User: The target is L-asparaginase from Xanthomonadales, possibly a single domain of it: MNATRQAIAKAMDDSAAAWTAGDLDGFMRLYEDAPTTRYINAHGMVTGYAAIRAAYAPRFSAATGKPMGKLRLELIDVQQLGPQHAFVIGRYHLAQPDGSEATGITTLLFHAHDGQWHIVVDHTS

The starting minibinder is: SQLSEEQVQIYKRLKRYLERRLERAARKAGPDSPKAREYRALEQVVESYFENIIEKGEITEDEGEYIQEFIDYIFALLQ

The predicted pose of the binder on its target:
């Protein structure tokens, strides 16, 4: 469990740092690049890596003028379900420059490729 | 907040308009181009998010803000 938890924590930390840096492609590297990858949130559900990237793209656009804030992804629980699958409960913390903070629970299914862990299902509220 | 029947129809028309604009842009960009794939991906997001609002008949303030930002992004992208 420690090695899997450490690998997933690193992947999540790298993605959070990419968000904070305004790097959409770096943020997206946490998601499995597959047509079946799924993202469920308060606005709906989208399927496929390209659709997930499109759902995030407005937030990363300089045209909106909205700062990214500092994202931290807290790892609450990791349960490995098999050699290539792990179920993860986390919490996002998004600190804005104005002092406000957004937070919510993220429930994630990860899949391993060549020792690299990627999200295949994301349900974040 | 709850949407009136008139407001639901406005969201239906806007959804259809955005989907048509994105589909036209995808065809213009070429069917296998990276831009066409991006436009079709945005079309899926429009379909999912607008249909959710239409089906539940209500929209929160946060959903309204996000939807407006998404609309603005699409118009900026298509200019």

Expert: Nothing here is measured: all structures and all effects on binding are a model's predictions.

User: What does A41I+Q44M+N52H do, in the binder's second helix?

Expert: It is predicted to weaken binding greatly. In the starting design, Ala41 rests on the target's Ala50, while Gln44 and Asn52 hydrogen-bond to the target backbone at Thr47 and His43. The mutant has no reliable placement. Methionine cannot replace glutamine's amide and isoleucine may crowd Ala50, but the effects cannot be separated.

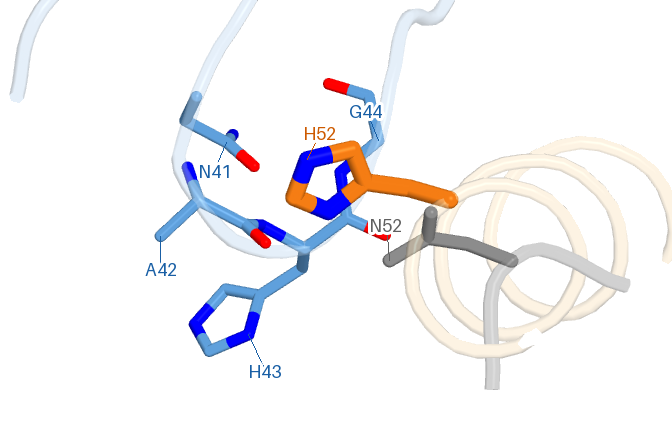
N52H overlaid on the earlier pose near the target's Ala42 and His43, with the old side chain gray, the new one orange and target residues blue. In every panel, a dashed line is a polar contact in that particular model; the description keeps to bonds found in a majority of the models.

User: What about L42K+E63W?

Expert: Predicted affinity is far lower than for the starting design, which remains the incumbent. The binder's Leu42 lies against the target's Ala54, and its Glu63, in the third helix, against the target's His43. No trustworthy complex emerges, perhaps because lysine brings charge to a nonpolar contact or because tryptophan is too bulky.

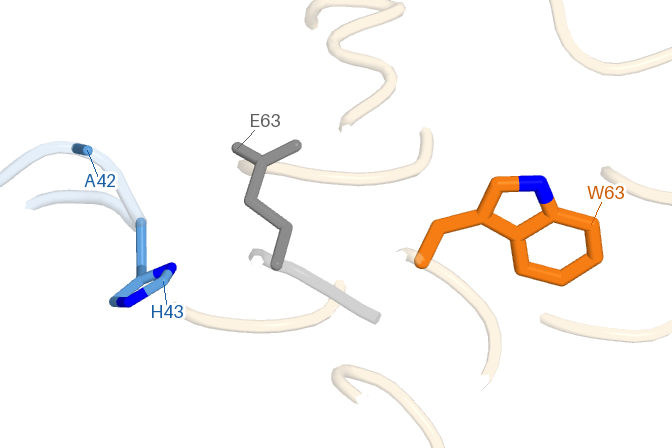
E63W overlaid on the earlier pose beside the target's Ala42 and His43.

User: And E63Q+E69K, both in the third helix?

Expert: This pair is predicted to strengthen binding and becomes the incumbent. Gln63 leans on the target's His43 as glutamate did. Lys69 still only grazes the target's Pro58 and Lys66, and now Thr64 too. Such similar contacts do not explain the gain, though shedding negative charge may contribute.

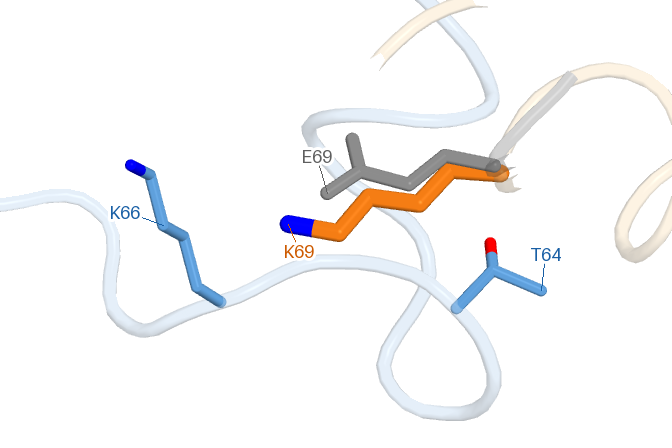
E69K near the target's Thr64 and Lys66.

User: How does A41K+Q63E+K69F compare?

Expert: Its predicted affinity is much lower, and its position on the target is uncertain. It restores the charge beside the target's His43, swaps the peripheral Lys69 for an aromatic ring, and puts a long, charged side chain where the binder's Ala41 meets the target's Ala50. That last change is a plausible misfit, but it is not isolated.

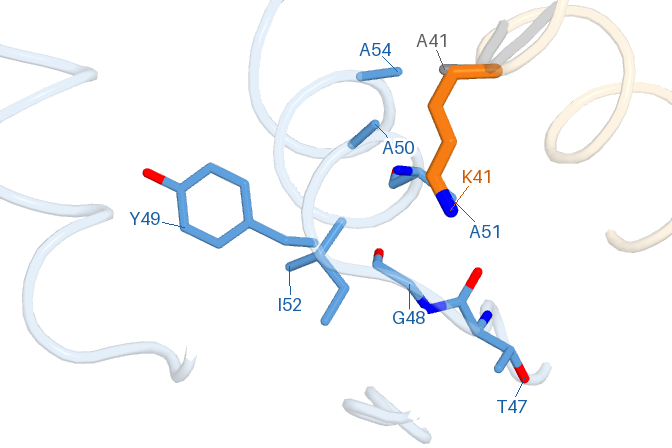
A41K overlaid on the earlier pose near the target's Ala50, Ala51 and Ala54.

User: What happens with Y49W+D72N?

Expert: Binding is predicted to weaken sharply, with no dependable pose. The binder's Tyr49 hydrogen-bonds to the target's Asn41 and nestles against its His43, Gly44, Val46 and Ala55. Tryptophan is larger and lacks the hydroxyl, which makes it the likelier cause, since the binder's Asp72 only brushes the target's Thr64.

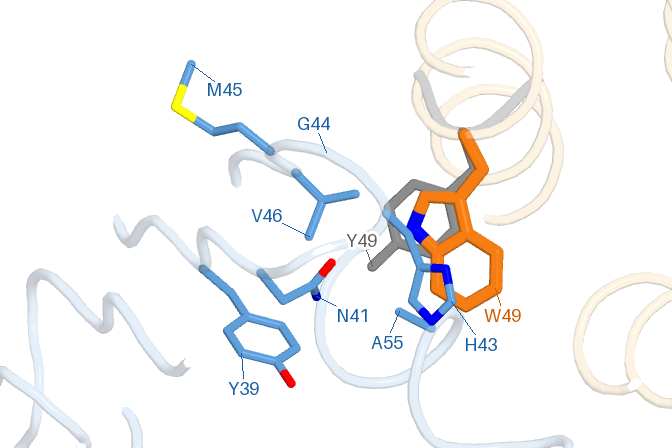
Y49W overlaid on the earlier pose among the target's Asn41, His43, Val46 and Ala55.

User: And K69M+F70L?

Expert: Predicted affinity is far higher, making this the new incumbent. Where lysine made only glancing contact, Met69 lies against the target's Arg59 and Thr64. Leu70 hardly reaches the target's Pro58, which phenylalanine covered. Elsewhere, the binder's Glu65 gains a salt bridge to the target's Lys66, and the binder's Gln44 takes over from Tyr49 against the target's Val46. A flexible, neutral side chain plausibly suits this positively charged neighborhood better than lysine, though either mutation could contribute.

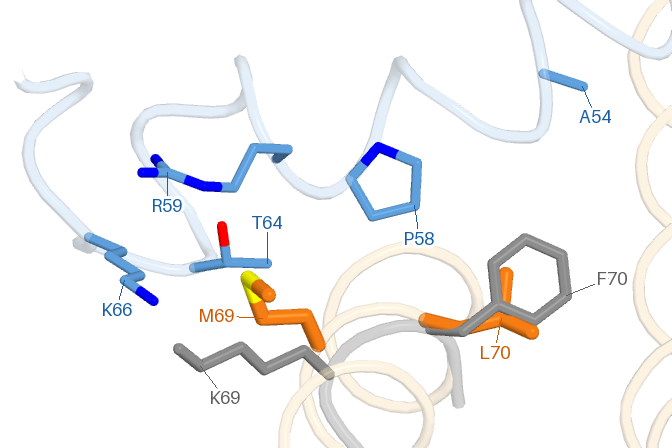
K69M and F70L near the target's Pro58, Arg59, Thr64 and Lys66.

User: What does Q44N+N52K do?

Expert: It is predicted to weaken binding, so the incumbent stays. The shorter amide at binder position 44 loses the target's Val46 and the hydrogen bond to its Thr47 backbone, merely skimming Ala51. Lys52 bonds to the target backbone at Ala42 instead of His43. Side-chain length appears to matter for reaching these backbone groups.

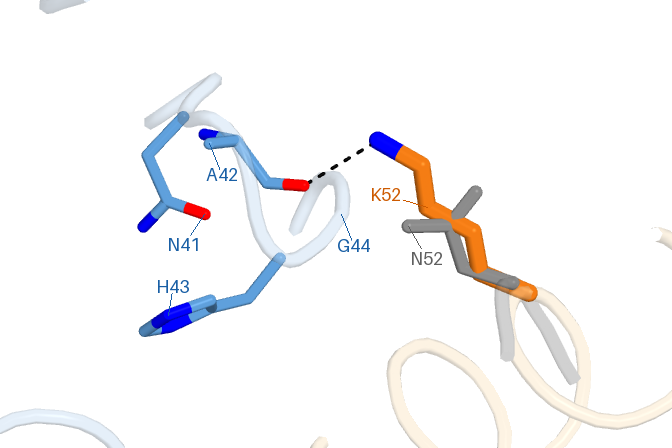
N52K beside the target's Ala42 and His43.

User: How about A41N+L42F?

Expert: Predicted affinity falls steeply. The binder's Asn41 keeps the target's Ala50 and adds Ala51, while its Phe42 keeps the target's Ala54 and adds Pro58. The extra contacts do not account for the loss. Possibly the larger side chains strain the fit, or the amide is poorly satisfied against alanines.

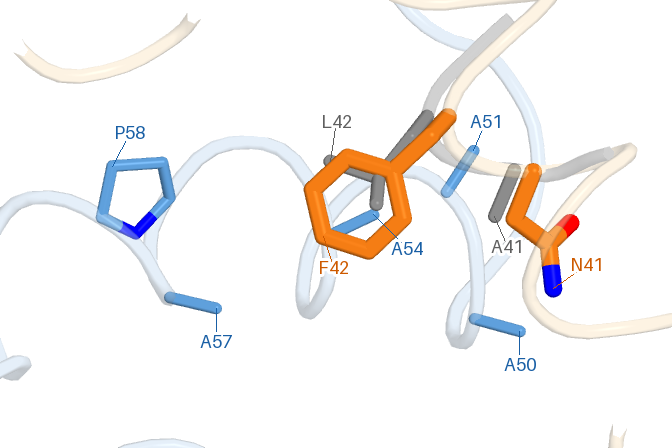
A41N and L42F facing the target's Ala50, Ala51, Ala54 and Pro58.

User: And S48A+Y73I?

Expert: This mutant is predicted to weaken binding substantially. Alanine cannot make the hydrogen bond from the binder's Ser48 to the target's Met45 backbone, and only grazes that strand. Ile73 keeps the target's Pro58 and Ser61 but loses Ala57, which tyrosine also covered. The binder shifts and its Met69 leaves the target's Arg59, suggesting that these smaller side chains hold it less well.

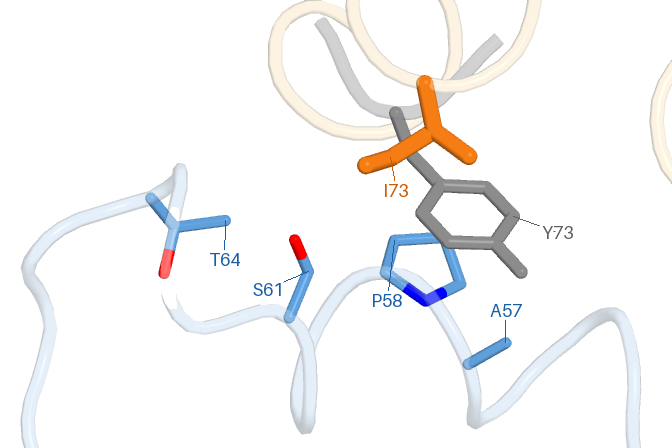
Y73I near the target's Ala57, Pro58 and Ser61.

User: What comes of A41T+A76V?

Expert: Predicted affinity is much lower, and no convincing docked structure remains. Both mutations replace alanine with a beta-branched residue, which is bulkier and less favorable in a helix. The binder's Ala41 sits on the target's Ala50, whereas its Ala76 scarcely meets the target's Ala63, so crowding seems more likely at position 41.

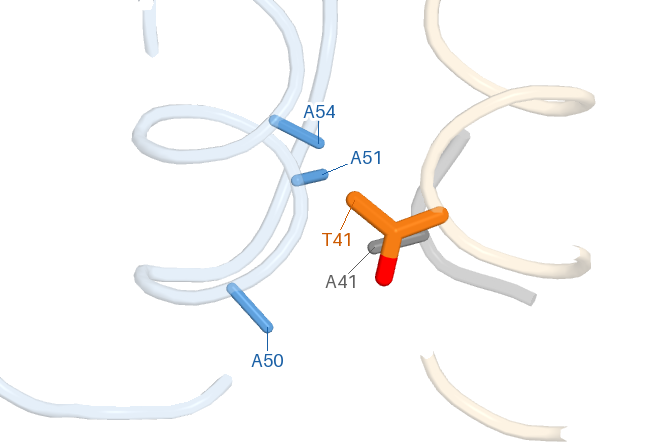
A41T overlaid on the earlier pose by the target's Ala50, Ala51 and Ala54.

User: What about N52T+Q63W?

Expert: Together they are predicted to weaken binding greatly. The binder's Thr52 touches the target's His43 and Gly44 but lacks asparagine's backbone hydrogen bond, and Trp63 rests on His43 as glutamine did. The binder's Lys56 gains a bond to the target's Ala42 backbone, while its Gln44 leaves the target's Val46 and its Glu65 loses the salt bridge. Packing around His43 apparently cannot make up for these losses.

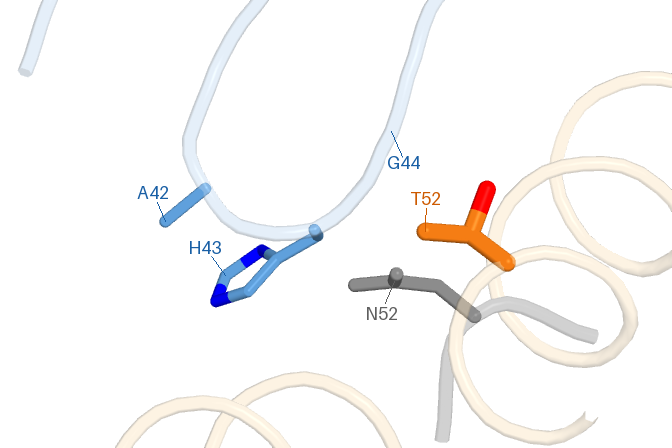
N52T beside the target's Ala42, His43 and Gly44.

User: And Q44V+Y49H+E65Q?

Expert: Predicted affinity drops a long way, and the pose is unresolved. In the incumbent, Gln44 bonds to the target's Thr47 backbone, Tyr49 to its Asn41, and Glu65 pairs with its Lys66. Valine has no polar side chain, histidine is shorter than tyrosine, and glutamine is uncharged, so any of these could be responsible.

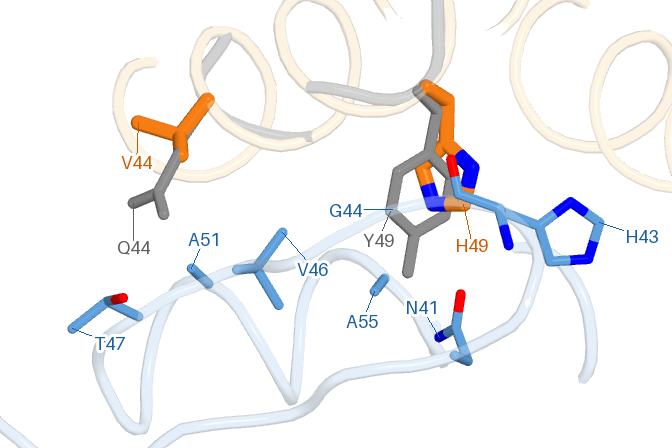
Y49H and Q44V overlaid on the earlier pose near the target's Asn41, His43, Val46 and Thr47.

User: How does D62H+Y66L fare?

Expert: It is predicted to weaken binding severely and cannot be placed reliably. The binder's Tyr66 lies against the target's His43 and hydrogen-bonds to its Ala55 backbone, a bond leucine cannot make. That seems the more probable cause, as the binder's Asp62 has only marginal contact with His43.

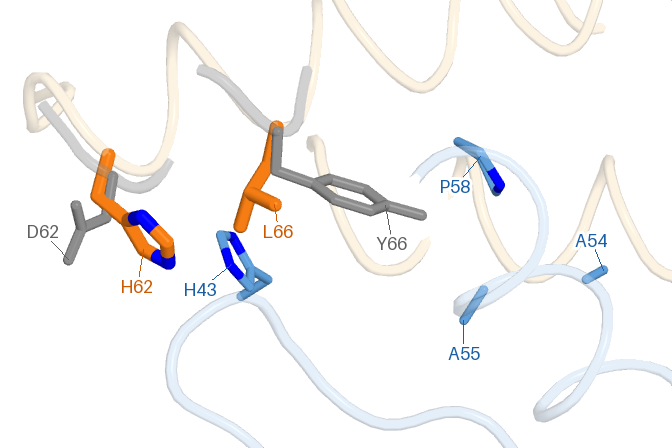
Y66L and D62H overlaid on the earlier pose near the target's His43 and Ala55.

User: What does Q2I+Y17E+S48V do?

Expert: Predicted affinity is higher, and this mutant becomes the incumbent. Binder positions 2, in a loop, and 17, in the first helix, have no lasting target contact before or after. Val48 trades serine's backbone hydrogen bond for packing against the target's Gly44 and Met45. The binder's Gln63 gains a hydrogen bond to the target's His43, and its Tyr49 regains the target's Val46 but leaves Gly44. The binder's Gln44 loses Val46, and its Tyr66 loses His43. Valine may fill the space along the strand better, although the distant mutations could also matter.

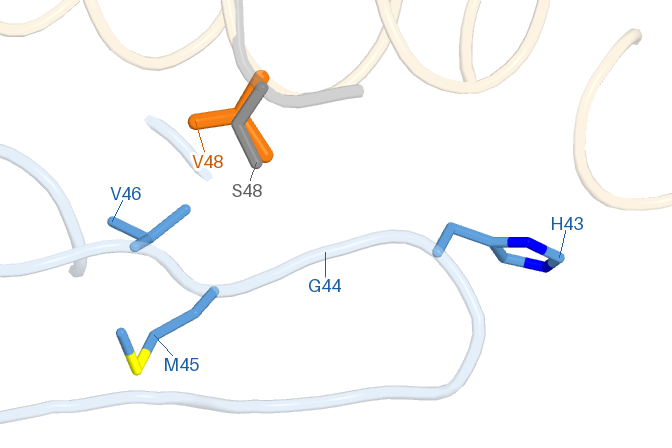
S48V beside the target's Gly44, Met45 and Val46.

User: And A41V+Q63Y+E65K?

Expert: Binding is predicted to weaken greatly, with no credible pose. Valine adds bulk against the target's Ala50, tyrosine replaces the amide bonded to its His43, and lysine puts a like charge opposite its Lys66, where glutamate formed a salt bridge. Each is a reasonable suspect.

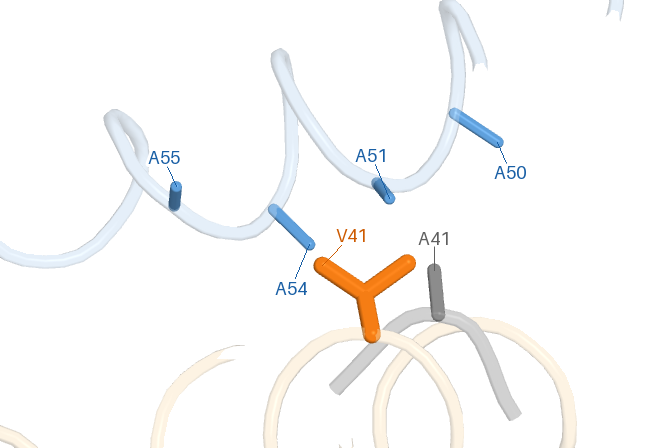
A41V overlaid on the earlier pose near the target's Ala50, Ala51 and Ala54.

User: What about Q44S+Q63E+Y73L?

Expert: Predicted affinity is far lower. The binder's Ser44 loses the bond to the target's Thr47 backbone and just brushes Ala51. Glu63 preserves glutamine's interactions with the target's His43, while Leu73 holds the target's Ala57 and Pro58 but misses Ser61. The binder's Tyr66 and Leu70 settle onto Pro58, yet its Val48 loses the target's Met45, Tyr49 loses Val46, and Asn52 loses its backbone bond. The second helix seems to loosen along the target strand.

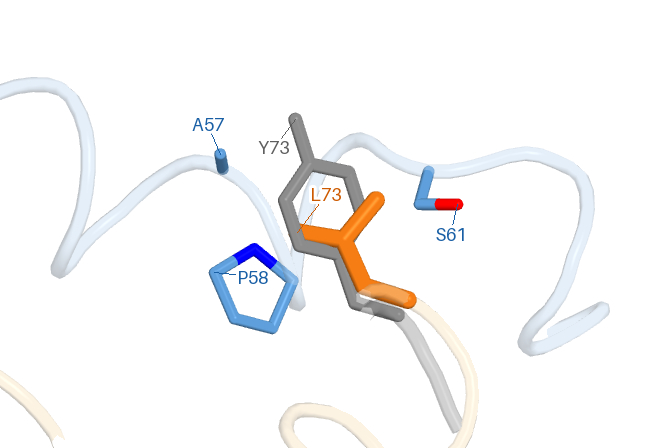
Y73L near the target's Ala57, Pro58 and Ser61.

User: And Q44R+M69V+L70F?

Expert: This combination is predicted to weaken binding markedly and leaves the pose in doubt. Arginine replaces the amide bonded to the target's Thr47 backbone, and valine may be too short to follow methionine onto the target's Arg59 and Thr64. Phe70 lay on the target's Pro58 in earlier incumbents, so it is a less obvious suspect.

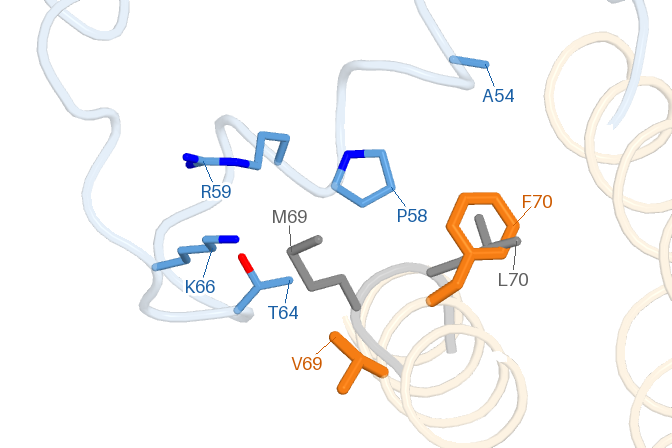
M69V and L70F overlaid on the earlier pose near the target's Pro58, Arg59 and Thr64.

User: What happens with V48T+N52Q+D62F?

Expert: Predicted affinity is much lower. The binder moves, and none of the mutated residues keeps a stable contact. Val48's packing on the target's Gly44 and Met45 disappears, as do Asn52's bond to the target's His43 backbone and Asp62's light touch on His43. A more polar residue at 48, a longer amide at 52 or a ring at 62 might each unsettle the fit.

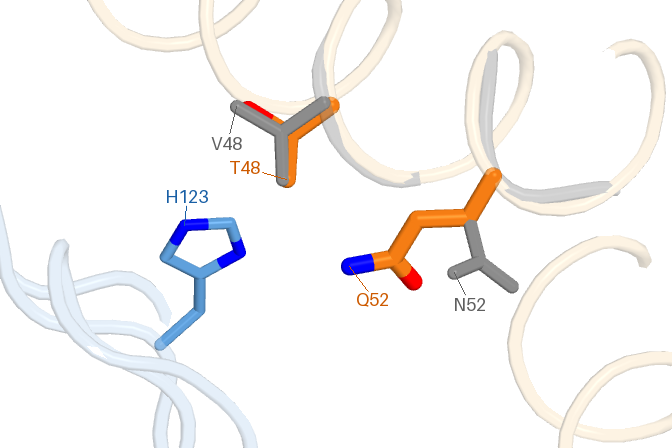
V48T and N52Q with the old binder overlaid on the new pose, near the target's His123.

User: Which design is best overall, and what does this target want?

Expert: The best is the incumbent carrying Q2I+Y17E+S48V+E63Q+E69M+F70L relative to the start. Its predicted affinity is far higher than the starting design's, and its interface is modelled with confidence.

Its sequence is: SILSEEQVQIYKRLKRELERRLERAARKAGPDSPKAREYRALEQVVEVYFENIIEKGEITEDQGEYIQMLIDYIFALLQ

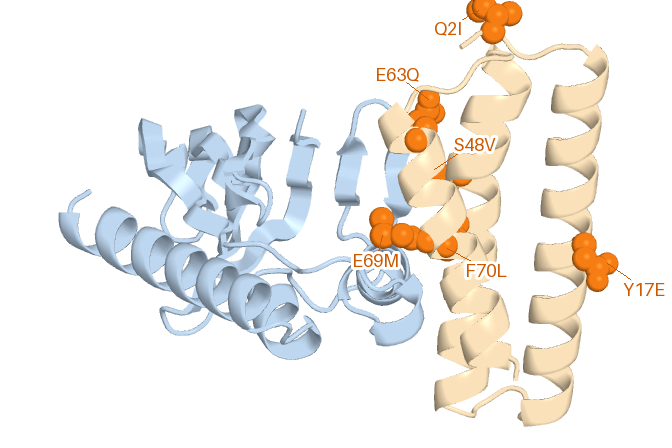
The whole final complex, with the target pale blue, the binder pale orange and side chains that differ from the start as orange spheres.

The predictions favor a binder whose second helix lays small or aliphatic side chains on the target's alanine-rich helix: Ala41 on Ala50, Leu42 on Ala54, and Val45 on Ala54 and Ala55. Along the target's neighboring strand and loop, they favor amides of the right length, with the binder's Gln44 and Asn52 reaching the backbone of Thr47 and His43. Between these, the binder's Val48 covers the target's Gly44 and Met45, and its Tyr49 lies on His43 and Val46.

In the binder's third helix, they favor a neutral Gln63 at the target's His43, an acidic Glu65 opposite its Lys66, and a flexible, nonpolar Met69 on its Arg59 and Thr64. Tyr66 supplies a hydrogen bond to the target's Ala55 backbone, and Tyr73 spans its Ala57, Pro58 and Ser61.

The predictions argue against enlarging the binder's Ala41, replacing its Gln44, Asn52 or interface tyrosines, placing large rings at 63, or removing the negative charge at 65. Every mutant combines mutations, so these preferences for single positions remain inferences.